The target is an ANTAR domain-containing response regulator from Eubacteriales.

Target sequence: KKYVEKAKSIGAYGYLVKTASEKSLIPTIEMCLNKVNEFEKMKKDLEKVNSKLNERKLVERAKGILIREFKISEDEAYTRIRKLSMDKRTTMMEIAKMIIIGYDD

Starting minibinder sequence: SSSLLSLSAGSGDDAKALLEFTQELIALARALVRTTDPEERARLTDMMREIVGEVEEIGRRNPELRKAADRVIDYTNIKIKAANLIAELRNQ

Backbone model:
């Protein structure tokens, strides 16, 4: 009853009515999805810095992931990333981003 | 699947369902990127898409959860895309 009297605005009313269930869970859902937020932040940082230097950093990170996960050499990891970028007609940076996203737990 | 039109489908129930679906999608995405069996990858992808359908329904019927539901869907789509790309890399 108190919440109804204080929350006449649509936003405040909806907030109070759903306080125990929805409000407490939304931040948790967002935390579970922080990997999408990390991807968007990485994209912004790359736009603010020399894009060619940042491409090399992402490709190096992705190579490290493939070496670890596929148990292949550095040269083979690079070759696979390059080949897939050519096959999909995209950049090695975009392939690297997807590798990083896929293994980001 | 039965059409359960719940009169008790309150925001709390939807929020809990969305969280549980999100946690399940995260676990499925981990399995998807790591499987080497094409049939298992397809099965996991189908399960993830089925859950996305449930998340879409939650966002449609609960406007206060729509933004969160949309983020769950976006997360799932990019994880499936990434897993498929990684499978191509593994098969080279």
């Amino acid at each position: 009853k108190k919440y109804v009297e204080k929350a006449k605005s649509i936003g405040a009313y909806g907030y109070l009515v759903k306080t125990a269930s929805e409000k407490s869970l939304i931040p948790t859902i967002e935390m579970c999805l922080n990997k999408v937020n990390e991807f968007e932040k990485m994209k912004k940082d790359l736009e603010k810095v020399n894009s060619k230097l940042n491409e090399r950093k992402l490709v190096e990170r992705a190579k490290g992931i493939l070496i670890r996960e596929f148990k292949i050499s550095e040269d083979e990891a690079y070759t696979r990333i390059r080949k897939l970028s050519m096959d999909k007609r995209t950049t090695m940076m975009e392939i690297a981003k997807m590798i990083i996203i896929g293994y980001d737990d | 699947s039965s059409s359960l039109l719940s009169l008790s489908a309150g925001s709390g129930d939807d929020a809990k369902a969305l969280l549980e679906f999100t946690q399940e999608l995260i676990a499925l995405a981990r399995a998807l990127v790591r499987t080497t069996d094409p049939e298992e990858r397809a099965r996991l992808t189908d399960m993830m898409r089925e859950i996305v359908g449930e998340v879409e329904e939650i966002g449609r019927r609960n406007p206060e959860l729509r933004k969160a539901a949309d983020r769950v869907i976006d997360y799932t789509n990019i994880k499936i895309k990434a897993a498929n790309l990684i499978a191509e890399l593994r098969n080279q």

All structures and outcomes come from computed predictions of the interface, and none is measured in the laboratory.

## Round 1

Relative to the starting design, which is the first template, Arg90Pro gives a far poorer predicted binder. Arg90, near the end of binder helix 4, rests against target Phe70 and hydrogen-bonds to target Tyr103. Proline loses both contacts and lies against target Arg80 and Lys83 in a shifted pose. Lacking a backbone amide hydrogen, it may also distort the helix.

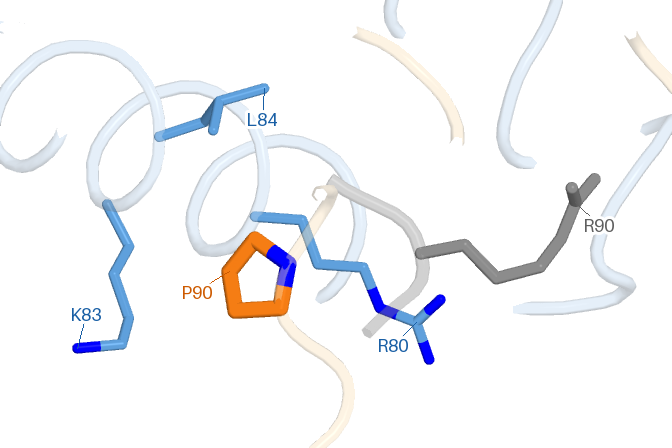
Arg90Pro, with the old binder overlaid on the new pose, showing the old side chain in gray, the new one in orange and target Arg80, Lys83 and Leu84 in blue. Each close-up shows one of several predicted models, with close polar atoms joined by dashes; some don't hold up in repeat predictions, and the text doesn't count them.

## Round 2

In the model, Gln92Trp leaves binding about the same. The binder's terminal glutamine touches target Arg80 and forms a backbone hydrogen bond with it. Tryptophan contacts target Arg80 and Lys83, but binder positions 90 and 92 both lose their backbone bonds to that arginine. Gains and losses may cancel, and the template is retained.

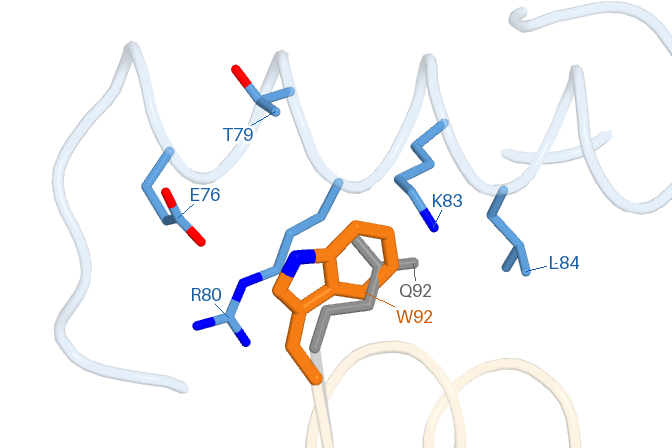
Gln92Trp beside target Arg80, Lys83 and Leu84.

## Round 3

With Leu89Gln, the predicted hold on the target loosens greatly. Binder Leu89 sits among target Phe70, Arg80, Leu84 and Ile99. Glutamine hydrogen-bonds to target Arg80 and reaches Leu66, but loses Ile99 as the pose moves. Burying a polar amide in this largely hydrophobic pocket probably costs more than the bond repays.

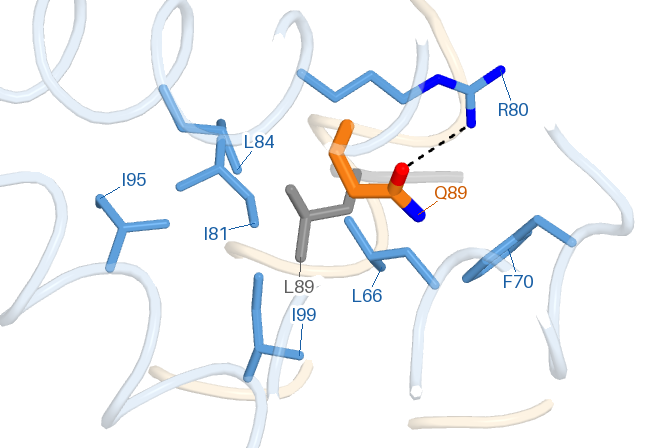
Leu89Gln among target Leu66, Phe70, Arg80, Leu84 and Ile99.

## Round 4

Once Gln92Met is made, the modelled interaction is strengthened. Methionine gives up the backbone bond to target Arg80 but lies along target Arg80, Lys83 and Leu84. Neither glutamine nor tryptophan contacts that leucine, suggesting that a flexible nonpolar chain fits this edge better. The variant becomes the template.

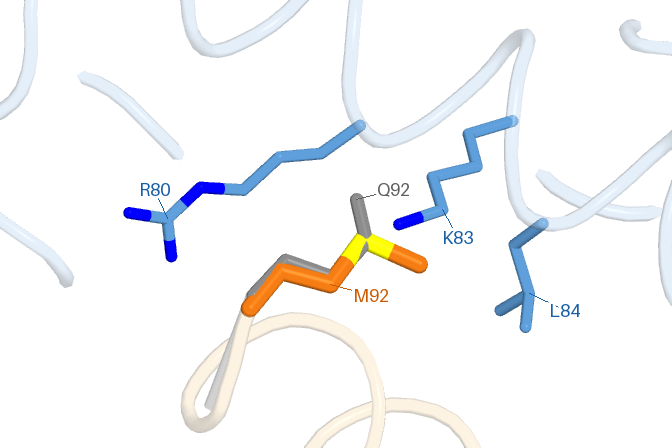
Gln92Met near target Arg80, Lys83 and Leu84, with the old binder overlaid on the new pose.

## Round 5

The Leu19Val/Leu65Lys/Leu85Ile variant is predicted to bind better than the template. In binder helix 2, position 19 exchanges target Leu25, Thr28 and Ile29 for Cys32. In helix 4, position 65 releases target Ile26, while position 85 keeps target Leu84 and Met98 and trades Ile95 for Lys88. The pose shifts, and binder Arg71 now pairs with target Glu40 instead of Glu30. This reseating may underlie the gain, though no single mutation can be credited. All three join Met92 in the template.

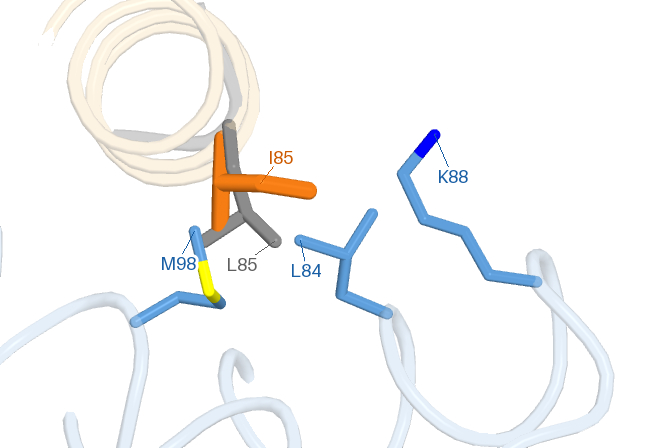
Leu85Ile near target Leu84, Lys88 and Met98, with the old binder overlaid on the new pose.

## Round 6

Compared with the template, Arg71Lys/Ile85Thr/Met92Gln yields a much poorer binder in the prediction. Binder Lys71 touches target Leu33 but lacks the arginine's hydrogen bond to target Asn37 and salt bridge to Glu40. The smaller, polar Thr85 leaves target Leu84 and Lys88 for Ile95, while binder Gln92 regains hydrogen bonding to target Arg80 but also leaves Leu84. Uncovering that leucine plausibly contributes to the loss.

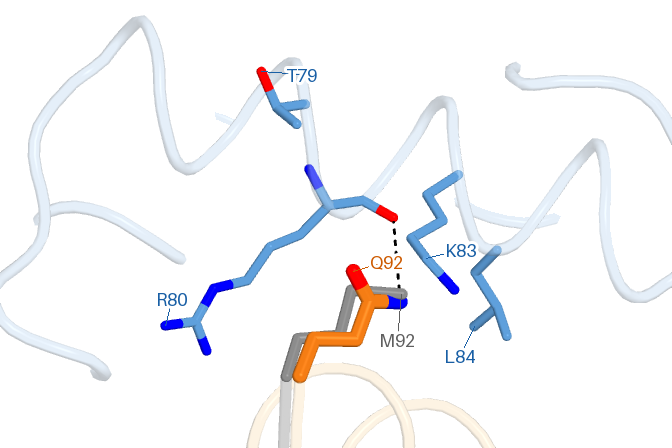
Met92Gln near target Arg80, Lys83 and Leu84, with the old binder overlaid on the new pose.

## Round 7

As modelled, Val33His/Tyr75Leu/Ile78Tyr appears to leave the design far worse at binding. Binder His33 keeps target Tyr103 but loses Gly102. Binder Leu75 retains target Val36 and Phe39, and binder Tyr78 adds target Met98. The larger rings at 33 and 78 may displace the binder, whose Lys79 loses a hydrogen bond to the backbone of target Gly102.

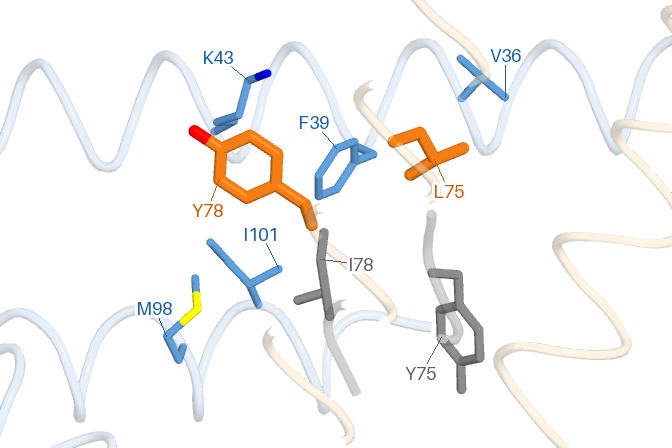
Ile78Tyr and Tyr75Leu with target Val36, Phe39, Lys43, Met98 and Ile101.

## Round 8

With Glu64Asp/Ala82Ile/Leu89Val, the computed hold weakens sharply. Binder position 64 has no stable contact in either form, and Ile82 meets the same target residues as alanine, Met98 and Ile101. Binder Val89 gains target Leu66 but loses Leu84 and Ile99. An underfilled pocket at 89, crowding at 82, or both could be responsible.

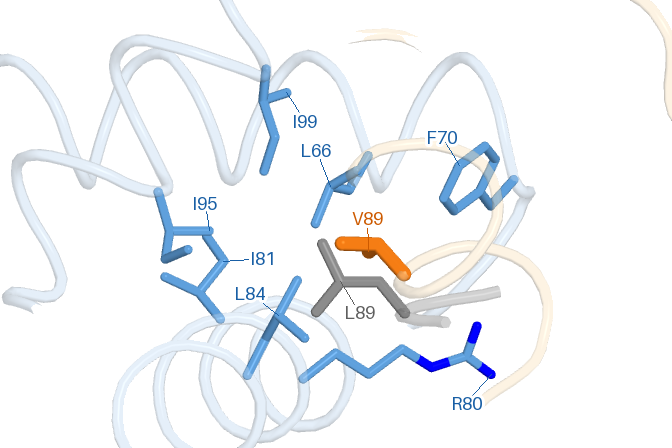
Leu89Val among target Leu66, Phe70, Arg80, Leu84 and Ile99.

## Round 9

Once Ala82Val is introduced, the predicted interaction is weakened. Valine keeps target Met98 and Ile101 and adds Gly102, but the pose shifts and binder Arg71 loses its salt bridge to target Glu40. The helices probably approach too closely here to accommodate a branched side chain, which would also fit the isoleucine result.

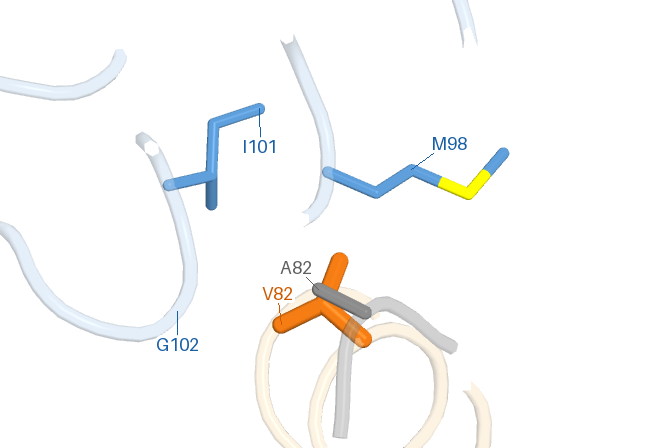
Ala82Val against target Met98, Ile101 and Gly102.

## Round 10

The Val19Ile variant is expected to bind about as well as the template. The longer side chain contacts target Leu16 and Leu25 in place of Cys32. Salt bridges from binder Arg71 and Asp74 to target Glu40 and Lys43 disappear, so they are either minor or compensated. The template keeps Val19.

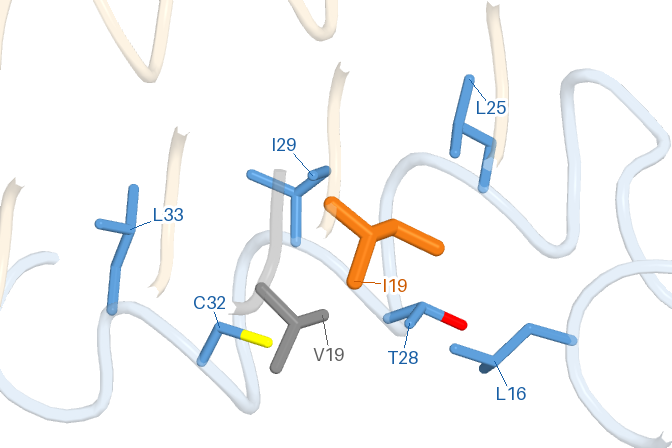
Val19Ile near target Leu16, Leu25 and Cys32.

## Round 11

Relative to the template, Arg30Glu/Lys65Arg/Lys79Gly makes a far poorer predicted binder. The variant cannot be placed reliably, so its contacts are unknown. In the template, binder Lys65 has no persistent partner, Arg30 pairs with target Asp105, and binder Lys79 hydrogen-bonds to the backbone of target Ile101, Gly102 and Asp104. Glutamate may repel this acidic tail, while glycine removes the bonding amine and may destabilize helix 4.

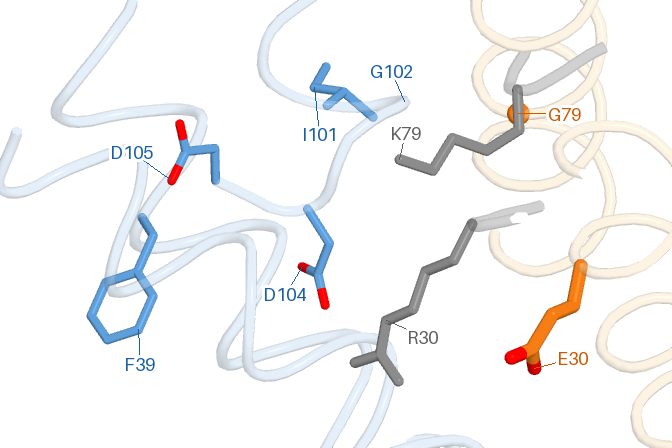
Lys79Gly and Arg30Glu with target Phe39, Ile101, Gly102, Asp104 and Asp105.

## Round 12

In the model, Ala68Leu/Glu88Ser/Arg90Tyr leaves binding much worse, with no dependable pose to inspect. In the template, binder Ala68 makes no lasting contact, Glu88 touches target Leu84 and pairs with target Lys88, and binder Arg90 engages target Phe70 and Tyr103. Serine cannot form the salt bridge, and tyrosine may not replace arginine, but the individual effects are unresolved.

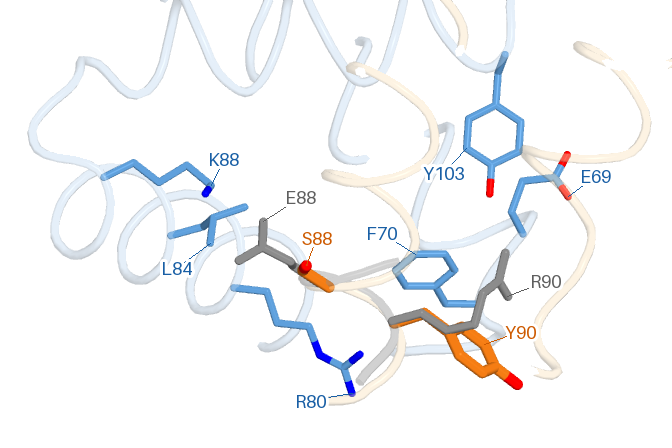
Arg90Tyr and Glu88Ser overlaid on the earlier design's pose, near target Phe70, Leu84, Lys88 and Tyr103.

## Round 13

With Leu89Phe, the modelled grip loosens greatly. The ring reaches target Leu66 and Ile72 but loses Ile99. As the pose shifts, binder Ile85 separates from target Leu84, and binder Ile86 from target Phe70. Hydrophobicity alone seems insufficient, since the bulkier residue apparently disturbs its neighbours.

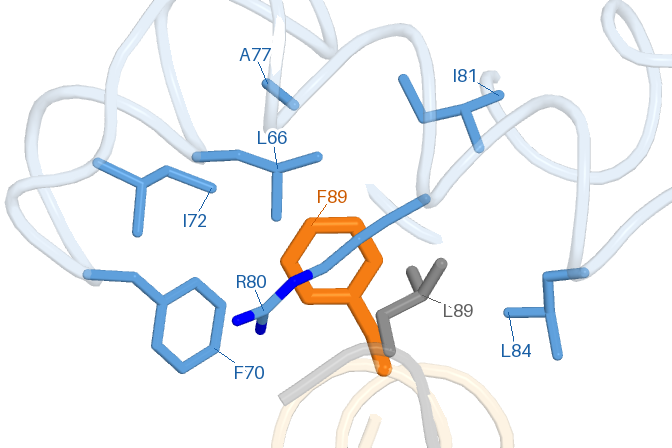
Leu89Phe among target Leu66, Phe70, Ile72, Arg80 and Leu84.

## Round 14

Once Thr22His/Glu64Leu/Tyr75Val is made, the predicted interaction is roughly preserved. Binder position 22 loses target Leu33, position 75 loses target Val36 and Phe39, and position 64 remains unengaged. The salt bridge from binder Arg34 to target Asp105 also lapses. The contacts do not explain this tolerance, and the template stays unchanged.

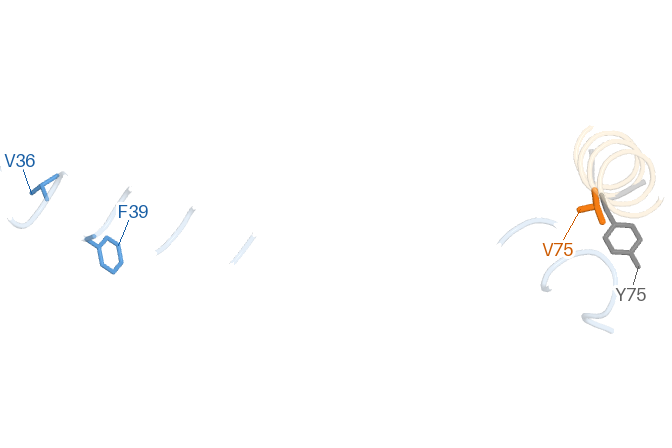
Tyr75Val beside target Val36 and Phe39.

## Round 15

The Ala17Leu/Leu18Phe/Leu89Thr variant is predicted to bind far worse. Binder position 17 loses target Tyr3, and position 18 still has no stable partner, although other helix 2 residues gain target Tyr15 and Leu16. Like valine, binder Thr89 misses target Leu84 and Ile99. Its short, polar side chain is a likely cause, though not isolated here.

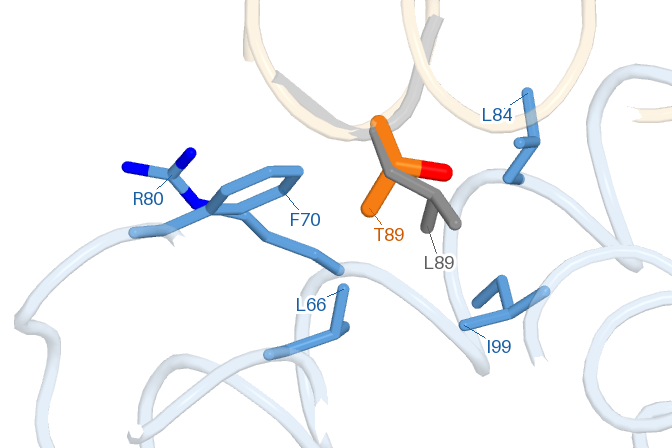
Leu89Thr near target Phe70, Arg80, Leu84 and Ile99, with the old binder overlaid on the new pose.

## Round 16

Against the template, Lys16Asp gives a roughly equivalent predicted binder and is not adopted. Neither residue contacts the target consistently, which probably explains why the charge reversal is tolerated. In the shifted pose, binder Ile78 gains target Met98, while binder Arg71 loses its bond to target Asn37.

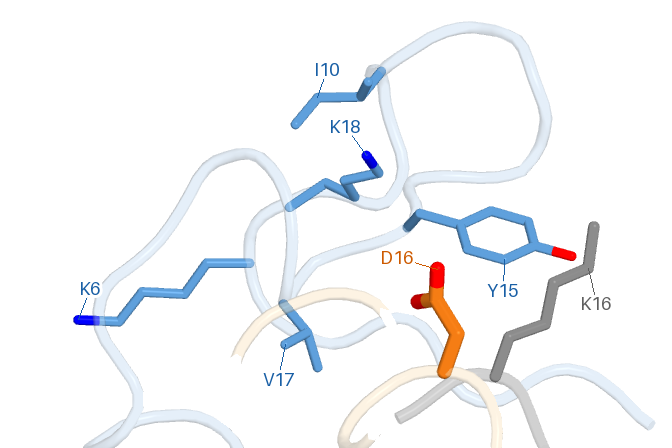
Lys16Asp with target Lys6, Tyr15, Val17 and Lys18.

## Round 17

As modelled, Leu5Met/Lys16Ala/Ile86Phe leaves the design far worse at binding. Binder position 5 remains unengaged, and Ala16 only grazes target Val17. Binder Phe86 keeps target Phe70, Ile99, Gly102 and Tyr103 and adds Ile65, but the pose moves and binder Arg90 loses its hydrogen bond to target Tyr103. Crowding by the ring is plausible, although this mutation is not tested alone.

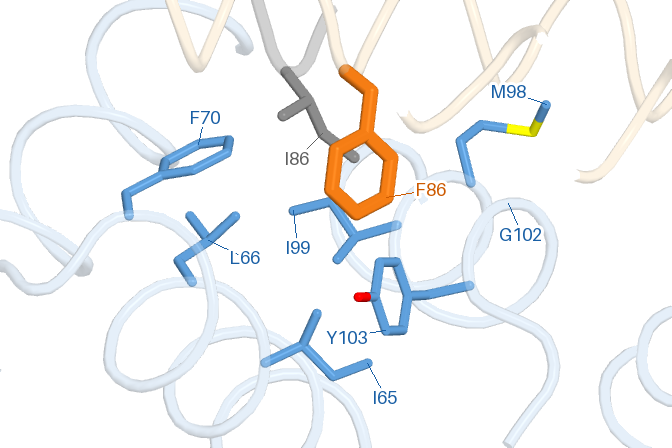
Ile86Phe among target Ile65, Phe70, Ile99, Gly102 and Tyr103.

## Round 18

With Lys81His, the predicted hold is essentially unchanged. Both side chains lean on target Met98, suggesting that this contact does not require lysine's charge. The template is retained.

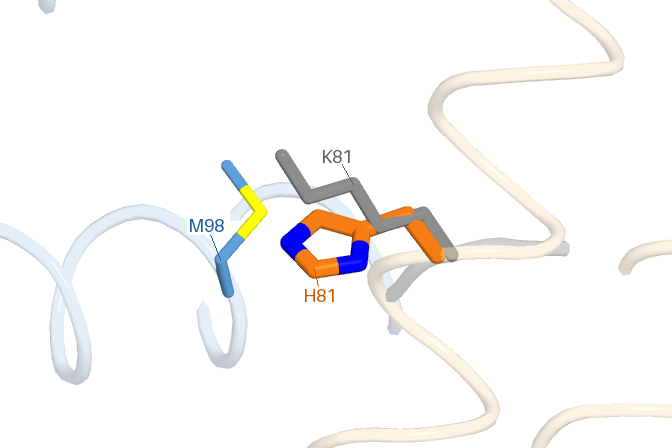
Lys81His beside target Met98.

## Resulting design and target preferences

The best design is that of round 5, carrying Leu19Val/Leu65Lys/Leu85Ile/Gln92Met. It is predicted to bind far better than the starting design, with a confidently modelled interface.

Final sequence: SSSLLSLSAGSGDDAKALVEFTQELIALARALVRTTDPEERARLTDMMREIVGEVEEIGRRNPEKRKAADRVIDYTNIKIKAANIIAELRNM

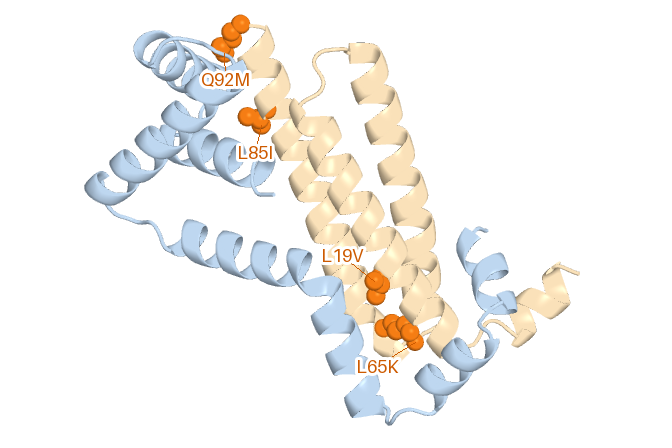
The final complex, with the target in pale blue, the binder in pale orange and side chains that differ from the start as orange spheres.

The predictions favor a closely fitted aliphatic face at the end of binder helix 4. Leucine suits position 89, against target Phe70, Arg80, Leu84 and Ile99; every replacement tried loses the last of these. Binder position 82 prefers a small alanine, isoleucine serves at 85 and 86, and methionine at 92 extends the cover over target Leu84.

Around this core, the predictions support keeping binder Arg90 against target Phe70 and Tyr103. Combined mutations suggest, less directly, keeping binder Glu88 opposite target Lys88, and binder Lys79 and Arg30 at the target's acidic tail. Binder positions 16, 19, 22, 64, 75 and 81 tolerate at least some change. The substitutions to avoid in the binder are polar, shorter or aromatic residues at 89, branched residues at 82, proline at 90 and probably an aromatic ring at 86.